# Design review: a nanobody against NrdH-redoxin from Devosia

The last residue of this target is an arginine, and its positive charge lies inside the surface the nanobody covers. Beside it are the end of a helix, rich in polar groups, and a loop carrying greasy side chains and an exposed phenylalanine. A binder here has to deal with charge and grease side by side. The target is NrdH-redoxin from Devosia, one of a family of small proteins that pass electrons to ribonucleotide reductase.

Target sequence: MQTSSSTTIEIYTTPTCPDCRQLKAWFDQLGIPFEEHDLARPGVAEQAKARTGVRVAPITVVGTKVYYGTHDTQRARLRQDWPGLFGSGR

Starting nanobody: QVQLAESGGGLVQPGGSLRLSCSASGGDFDNYAMGWYRQAPGKQRELVASIGTKRYGLTNYADSVKGRFTISRDNVEKRVYLEMNNLKPEDTAVYYCNARWLGVDYWGQGTQVTVSS

The two are predicted to dock like this:
């Protein structure tokens, strides 16, 4: 079985989350595709907690790694862990 | 490998308008994040405006140009535009088109914009 890259990116967000907007803009500005899950939809926060251990947006999942906290904190960790993908000069 | 070509720069009076155009060839334009940067003599290159991929198209503007400049993209013709209104002398710079894919930057050659009375 051939697996696709483990660089699939998912983000759990809420509609009124400034940090979420910053992260999505950052991914989009890097030309990096991502899937978005709206924590305000019924059951999604519970699913996020079960999957990641966290229910407070923003939550970013890259492969098996989970990132949470402010957009600045997550950007720093993502650049550190995935320099080939997030390490551009922006 | 993407190649970028800017056009539309020139000399304009304060308060005037210009429209920059950038054509992209090579690669998959729909998946590029596109942007305009500028560099004045003796200064570092700075972001002016960016627009994300076709799917999301999220825009971002430098504070100094908000309300005056508009970035847009034409996914059929593979072009990105910067509409610049109410131009000021401090907007004088070489303007560069940028494309970004999977975090990697590609640059055009630049086009000069001069705002002077």
């Amino acid at each position: 079985m051939q697996t696709s890259s483990s660089t699939t990116i998912e983000i759990y967000t809420t509609p009124t989350c400034p940090d979420c907007r910053q992260l999505k803009a950052w991914f989009d500005q890097l030309g990096i595709p991502f899937e978005e899950h709206d924590l305000a939809r019924p059951g999604v926060a519970e699913q996020a907690k079960a999957r990641t251990g966290v229910r407070v947006a923003p939550i970013t999942v890259v492969g098996t790694k989970v990132y949470y906290g402010t957009h600045d904190t997550q950007r720093a960790r993502l650049r550190q862990d995935w320099p080939g993908l997030f390490g551009s000069g922006r | 490998q993407v190649q970028l070509a800017e056009s539309g720069g020139g000399l304009v009076q304060p308060g005037g308008s210009l429209r920059l155009s950038c054509s992209a060839s090579g690669g998959d334009f729909d998946n590029y994040a596109m942007g305009w940067y500028r560099q004045a003599p003796g200064k570092q290159r700075e972001l002016v405006a960016s627009i994300g991929t076709k799917r999301y198209g999220l825009t971002n503007y430098a504070d100094s140009v908000k309300g005056r400049f508009t970035i847009s993209r034409d996914n059929v013709e593979k072009r990105v535009y910067l509409e610049m209104n109410n131009l000021k002398p401090e907007d004088t710079a070489v303007y560069y088109c940028n494309a970004r894919w999977l975090g990697v930057d590609y640059w055009g050659q630049g086009t000069q914009v001069t705002v002077s009375s």

Both chains are numbered sequentially from their first residue. All structures here are models, and every shift in binding was a computed prediction, not a measurement.

In the starting model, the nanobody's CDR2 lay along target residues K24 to D28 and reached F34. S50 hydrogen-bonded to Q29, and T53 bonded to D28 through both backbone and side chain. CDR3 ran beside L30 and G31, pairing backbone to backbone, with R100 near the target's R90. Each trial below is compared with the parent, meaning the best design up to that point.

1. Trial 1 made two replacements, N31Y in CDR1 and W101F in CDR3. In the parent, N31 made slight contact with the target's G31, and W101 made similarly light contact with L30 and G31. The pair scored level with the parent, which was kept. Y31 still only grazed G31, while F101 turned to M1 of the target. Both old residues sat at the margin, which probably explains why changing them mattered so little.

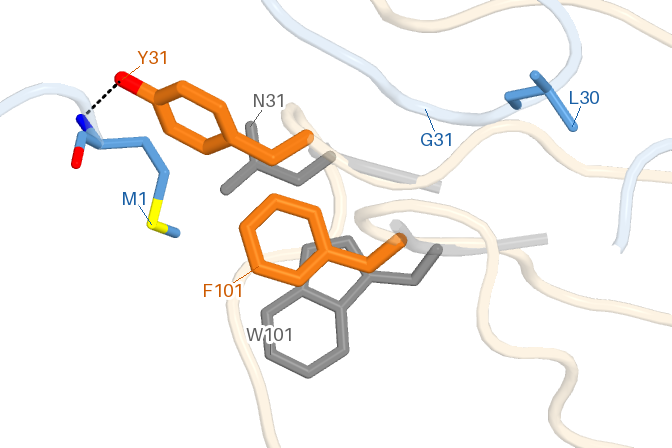
Close-up of W101F and N31Y, old side chains gray and new ones orange, with target residues M1, L30 and G31 in blue. Here and below, any dashes link polar atoms that lie close in one sampled model; only those that persist from model to model count as bonds in the text.

2. Trial 2 combined Y56L in CDR2 with G103L in CDR3. Y56 had lain against D28 and F34 and hydrogen-bonded to the backbone of F34; G103 had paired with L30 through backbone and also bonded to S88. The double variant scored below the parent, and the parent stayed. The model settled on no reliable placement for it. Leucine cannot make the hydrogen bond tyrosine's hydroxyl can, and it is far bulkier than glycine, but the two effects cannot be separated here.

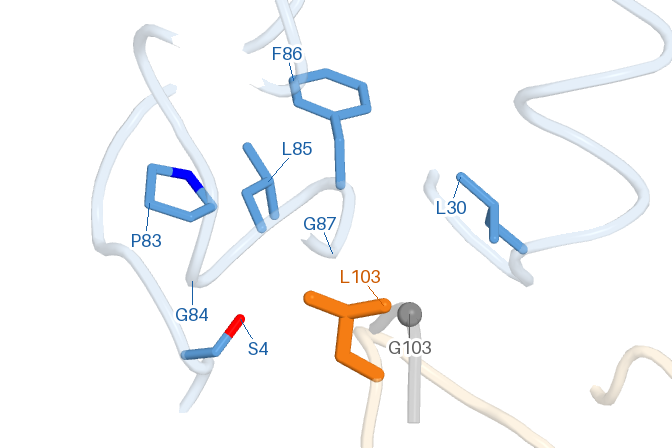
Close-up of G103L with target residues S4, L30, P83, G84, L85, F86 and G87.

3. Trial 3 joined G57A in CDR2 to L102P in CDR3. G57 had given a backbone hydrogen bond to D28. L102 had paired by backbone with L30 and G31 and rested its side chain on L85. This variant also scored below the parent and was dropped, again without a dependable pose. Proline has no backbone N–H to offer, so L102P may have weakened the pairing, though G57A could have contributed.

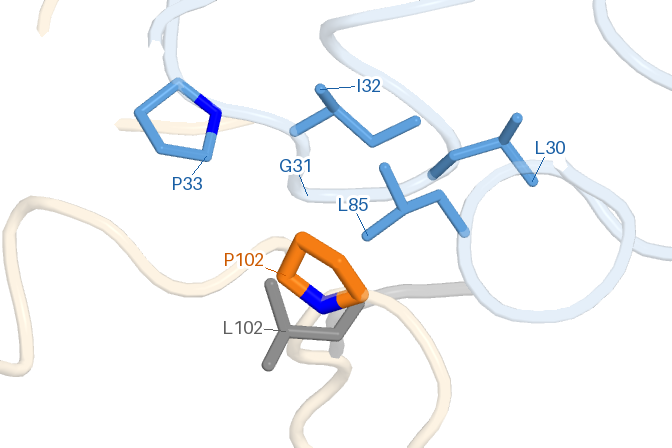
Close-up of L102P with target residues L30, G31, I32, P33 and L85.

4. Trial 4 was a single replacement, G52N, in CDR2. G52 had touched D28 only lightly. Predicted affinity fell, and the parent was retained. No trustworthy pose emerged, so there were no new contacts to read. Glycine has no side chain, and a likely reason is that asparagine needed space that this spot lacks.

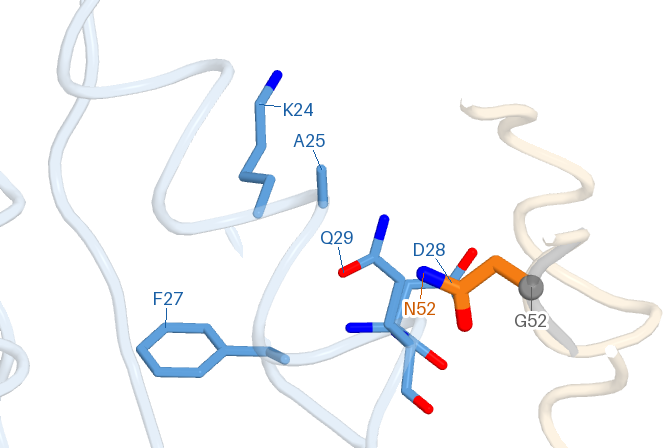
Close-up of G52N, the variant laid onto the earlier design's pose, with target residues K24, A25, F27, D28 and Q29.

5. Trial 5 tested N31Y alone, back in CDR1, where N31 made its light contact with the target's G31. The score was level with the parent, which remained in place. Y31 made the same marginal contact as N31. With trial 1, this suggests that W101F also had little effect. An aromatic ring probably gains nothing where it finds no surface to cover.

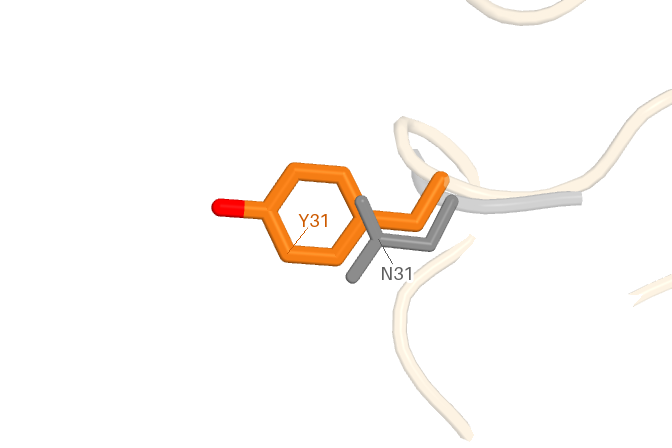
Close-up of N31Y, with no target residue close enough to be drawn.

6. Trial 6 returned to CDR2 with G52E, replacing the glycine that lightly touched D28. The variant scored below the parent and was not carried forward. Its modelled placement was too uncertain to give contacts. Glutamate is larger than glycine and shares D28's negative charge, so both crowding and repulsion are plausible.

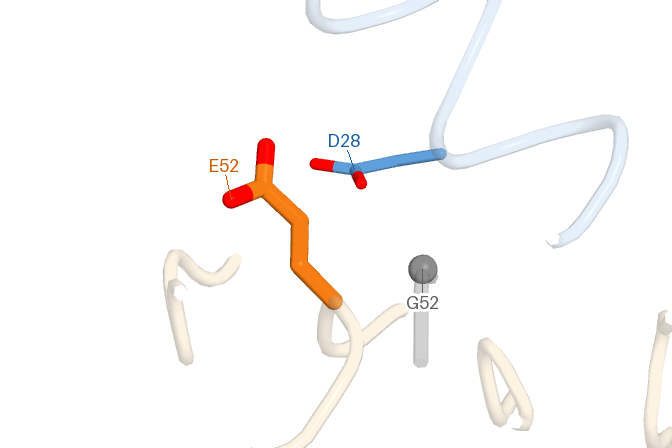
Close-up of G52E with target residue D28.

7. Trial 7 paired T53L with Y56F, both in CDR2. T53 had held D28 by backbone and side-chain hydrogen bonds, while Y56 had packed on D28 and F34 and bonded to F34's backbone. Predicted affinity fell, so the parent stood. The complex could not be placed with confidence. Each replacement removed a hydroxyl that had been hydrogen-bonding, which may be the cause, but the trial does not show which loss counted more.

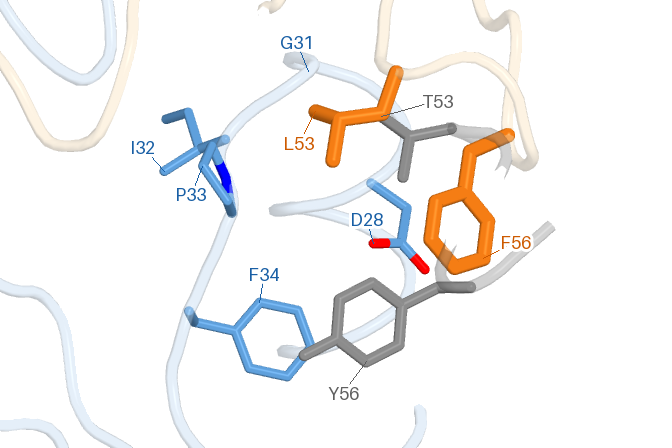
Close-up of T53L and Y56F with target residues D28, G31, I32, P33 and F34.

8. Trial 8 brought together L58N in CDR2 and L102W in CDR3. L58 had packed on K24 and A25 and bonded to D28 through its backbone; L102 had paired with L30 and G31 and rested on L85. The variant scored far above the parent and became the new parent. N58 added a side-chain hydrogen bond to D28, and W102 spread over I9, I32, P33 and L85 while keeping its backbone pairing with G31. Tryptophan's large, greasy surface suits that patch, though the pair was not split here.

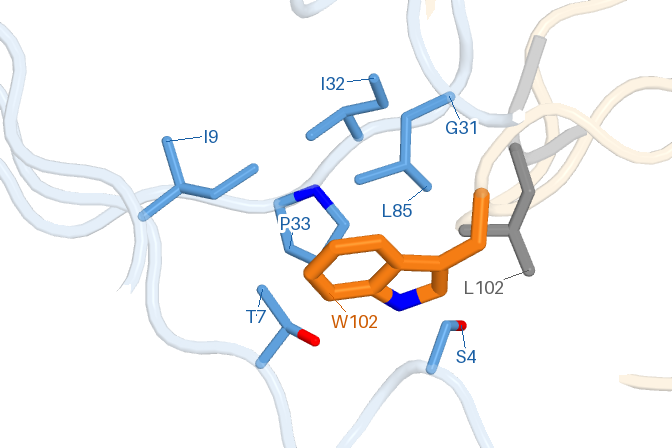
Close-up of L102W with target residues S4, T7, I9, G31, I32, P33 and L85.

9. Trial 9 placed leucine at CDR2 position 52, G52L. In the new parent, G52 lightly touched D28 and Q29. The result scored far below the parent, which was kept. The model offered no firm pose. Leucine is both bulky and greasy beside two polar residues, a poor match in size and perhaps in polarity.

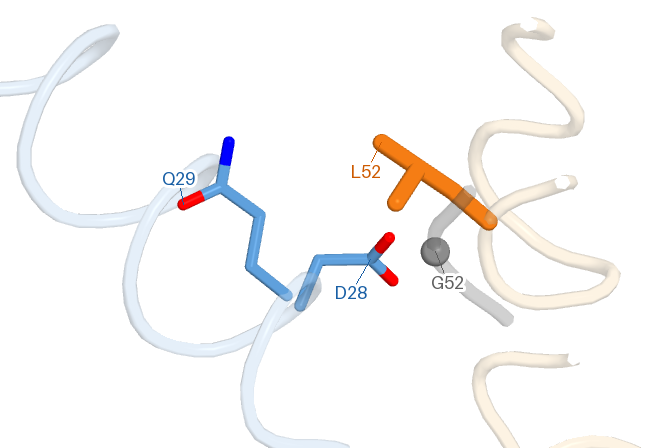
Close-up of G52L with target residues D28 and Q29.

10. Trial 10 made the CDR2 replacement S50D. S50 had brushed against Q29 and R90. Predicted affinity fell, and the parent was unchanged. D50 still grazed Q29 but no longer touched R90; elsewhere T53 gained packing on D28, and N58 lost its backbone bond to that residue. An acid might have been expected to suit R90, yet no such contact formed, and the contacts do not fully explain the drop.

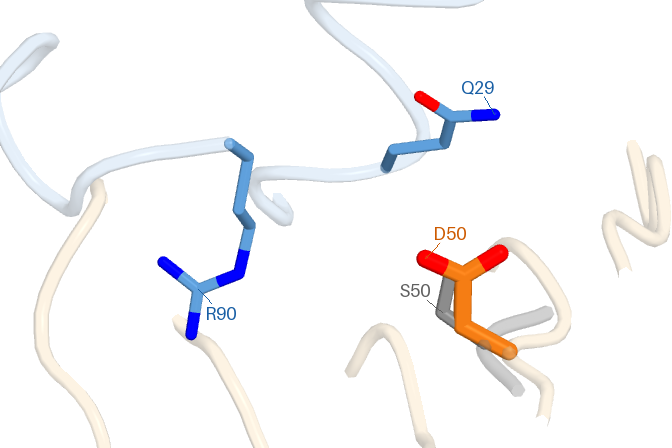
Close-up of S50D with target residues Q29 and R90.

11. Trial 11 combined R55Y and N58E, both in CDR2. R55 had made light contact with F34, whereas N58 had packed on A25 and bonded to D28 through backbone and side chain. The variant scored far below the parent and was discarded. Y55 found no steady partner, and E58 kept backbone bonds, to D28 and Q29, but not its side-chain bond. Glutamate's negative charge near D28 is one likely problem; the loss of R55 may be another.

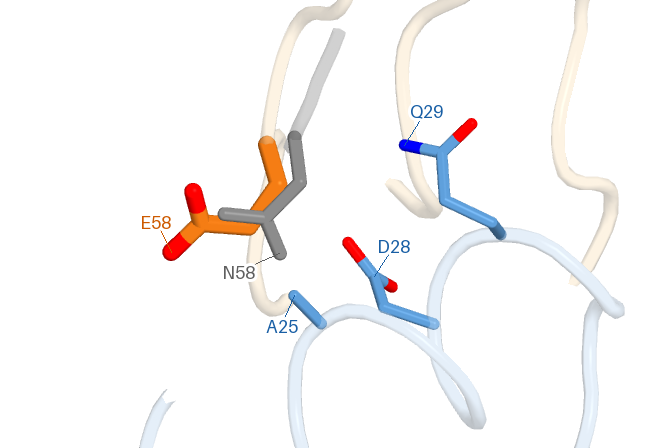
Close-up of N58E with target residues A25, D28 and Q29.

12. Trial 12 was R100I in CDR3. R100 had packed on L30 and R90, with its positive charge close to R90's own. The variant scored above the parent and replaced it. I100 covered the same two residues. The likely gain is that isoleucine suits L30 without setting two positive charges together. Nearby, N31 now packed on P33, T53 on D28 and R55 on F34, though N58 lost its backbone bond to D28.

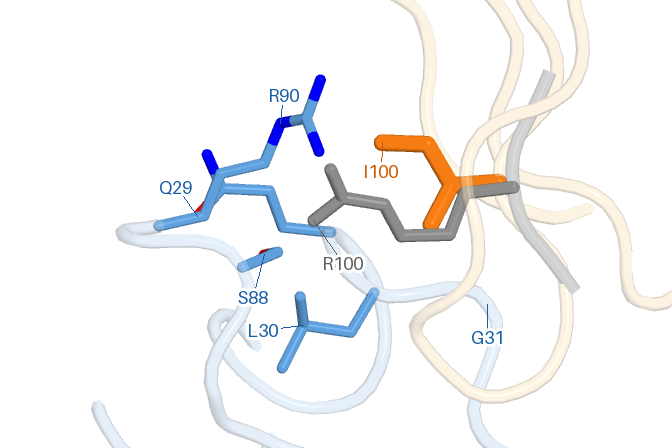
Close-up of R100I with target residues Q29, L30, G31, S88 and R90.

13. Trial 13 put an acid at the same CDR3 position, I100E. I100 had been packing on L30 and R90. Predicted affinity fell far, and the parent stayed. No secure pose was found. Opposite charge to R90 was evidently not enough in the prediction; burying a charged group against L30 may have cost more.

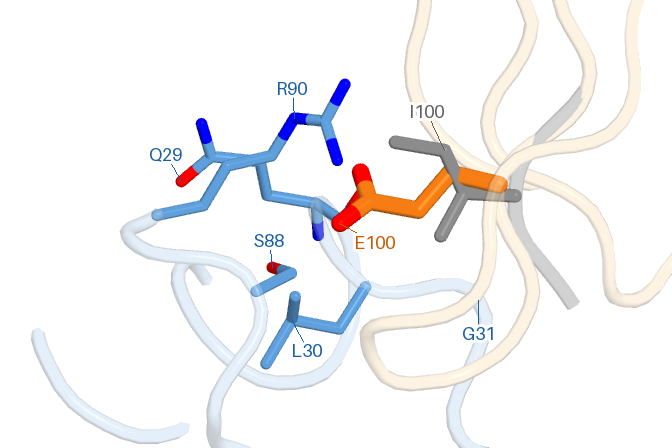
Close-up of I100E, the variant laid onto the earlier design's pose, with target residues Q29, L30, G31, S88 and R90.

14. Trial 14 was N58L in CDR2, restoring the original leucine in the current parent. N58 by then touched D28 only lightly. The score was level with the parent, and N58 was kept. L58 packed on A25 instead. A greasy contact seems to have replaced a weak polar one at no clear cost, which hints that L102W supplied most of the gain in trial 8.

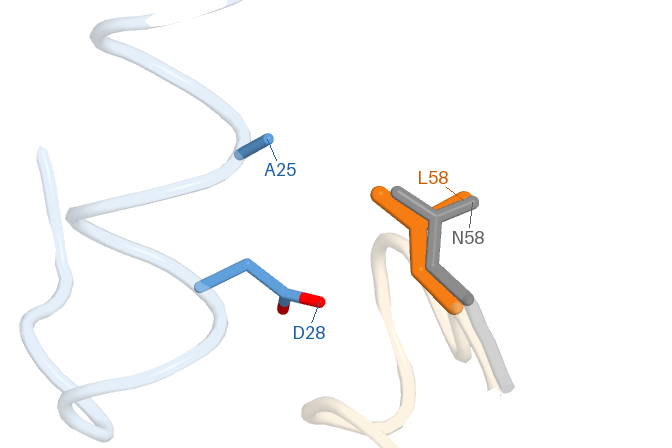
Close-up of N58L with target residues A25 and D28.

15. Trial 15 tried an aromatic in CDR3, I100F, where I100 packed on L30 and R90. The variant scored far below the parent and went no further. The model gave no convincing pose. Phenylalanine is greasy too, so its greater size is the likelier difficulty.

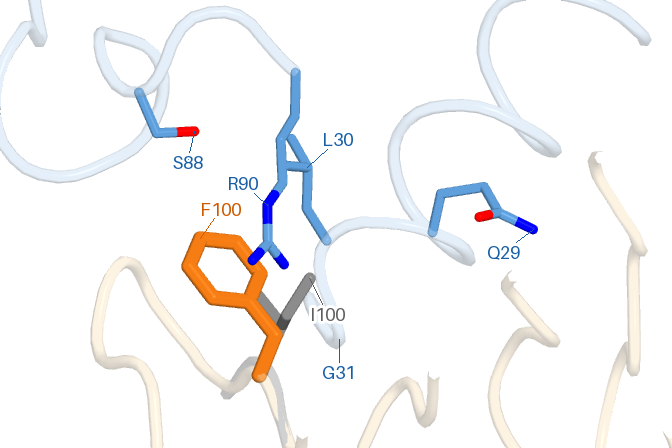
Close-up of I100F with target residues Q29, L30, G31, S88 and R90.

16. Trial 16 was Y56M in CDR2. Y56 had packed on D28 and F34. The variant scored above the parent and took its place. M56 left F34 and packed on K24, A25 and D28. A flexible, unbranched side chain may follow that helix surface better than a rigid ring.

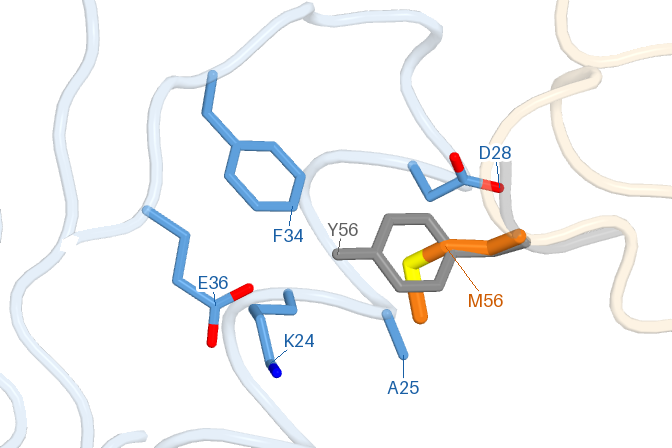
Close-up of Y56M with target residues K24, A25, D28, F34 and E36.

17. Trial 17 made the small CDR2 replacement G52S, at the glycine lightly touching D28. It scored far below the parent, which was kept. S52 both packed on D28 and hydrogen-bonded to it, so the contacts do not explain the fall. Glycine's backbone freedom may matter here, as well as its size.

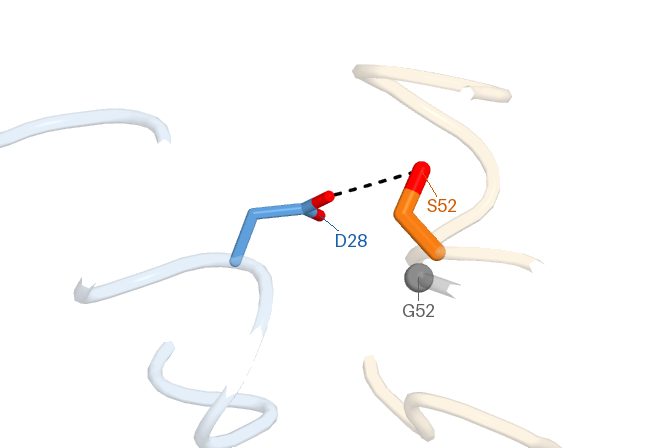
Close-up of G52S with target residue D28.

The overall best was therefore the design from trial 16, which carries Y56M, L58N, R100I and L102W and scored far above the start.

Final nanobody: QVQLAESGGGLVQPGGSLRLSCSASGGDFDNYAMGWYRQAPGKQRELVASIGTKRMGNTNYADSVKGRFTISRDNVEKRVYLEMNNLKPEDTAVYYCNAIWWGVDYWGQGTQVTVSS

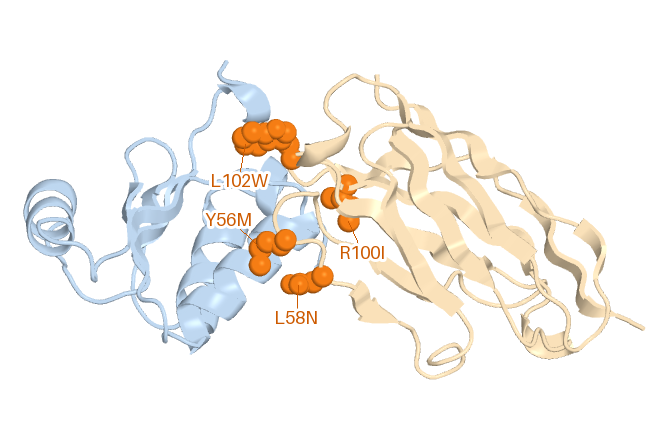
The whole final complex, target pale blue and nanobody pale orange, with the side chains that differ from the start as orange spheres.

**What this target wants from a binder**

The predictions favor a broad, greasy anchor at position 102, where tryptophan covers I32, P33 and L85 while its backbone pairs with L30 and G31. Position 100 favors a mid-sized greasy residue against L30 and R90: arginine, glutamate and phenylalanine all scored lower. Position 56 favors methionine over tyrosine along K24, A25 and D28; leucine and phenylalanine were tried there only alongside other replacements, so they remain open.

Position 52 should stay glycine, since asparagine, glutamate, leucine and serine all lowered predicted affinity. S50 is better left alone than made acidic. T53, with its bonds to D28, and R55, which in the final model packs on F34 and forms a salt bridge with E36, look worth keeping, although each was changed only as part of a pair. The same doubt covers G57 and G103. Positions 31 and 58 are more forgiving: tyrosine matched asparagine at 31, and leucine matched asparagine at 58. Glutamate at 58 is best avoided near D28, though it too was tested only in a pair.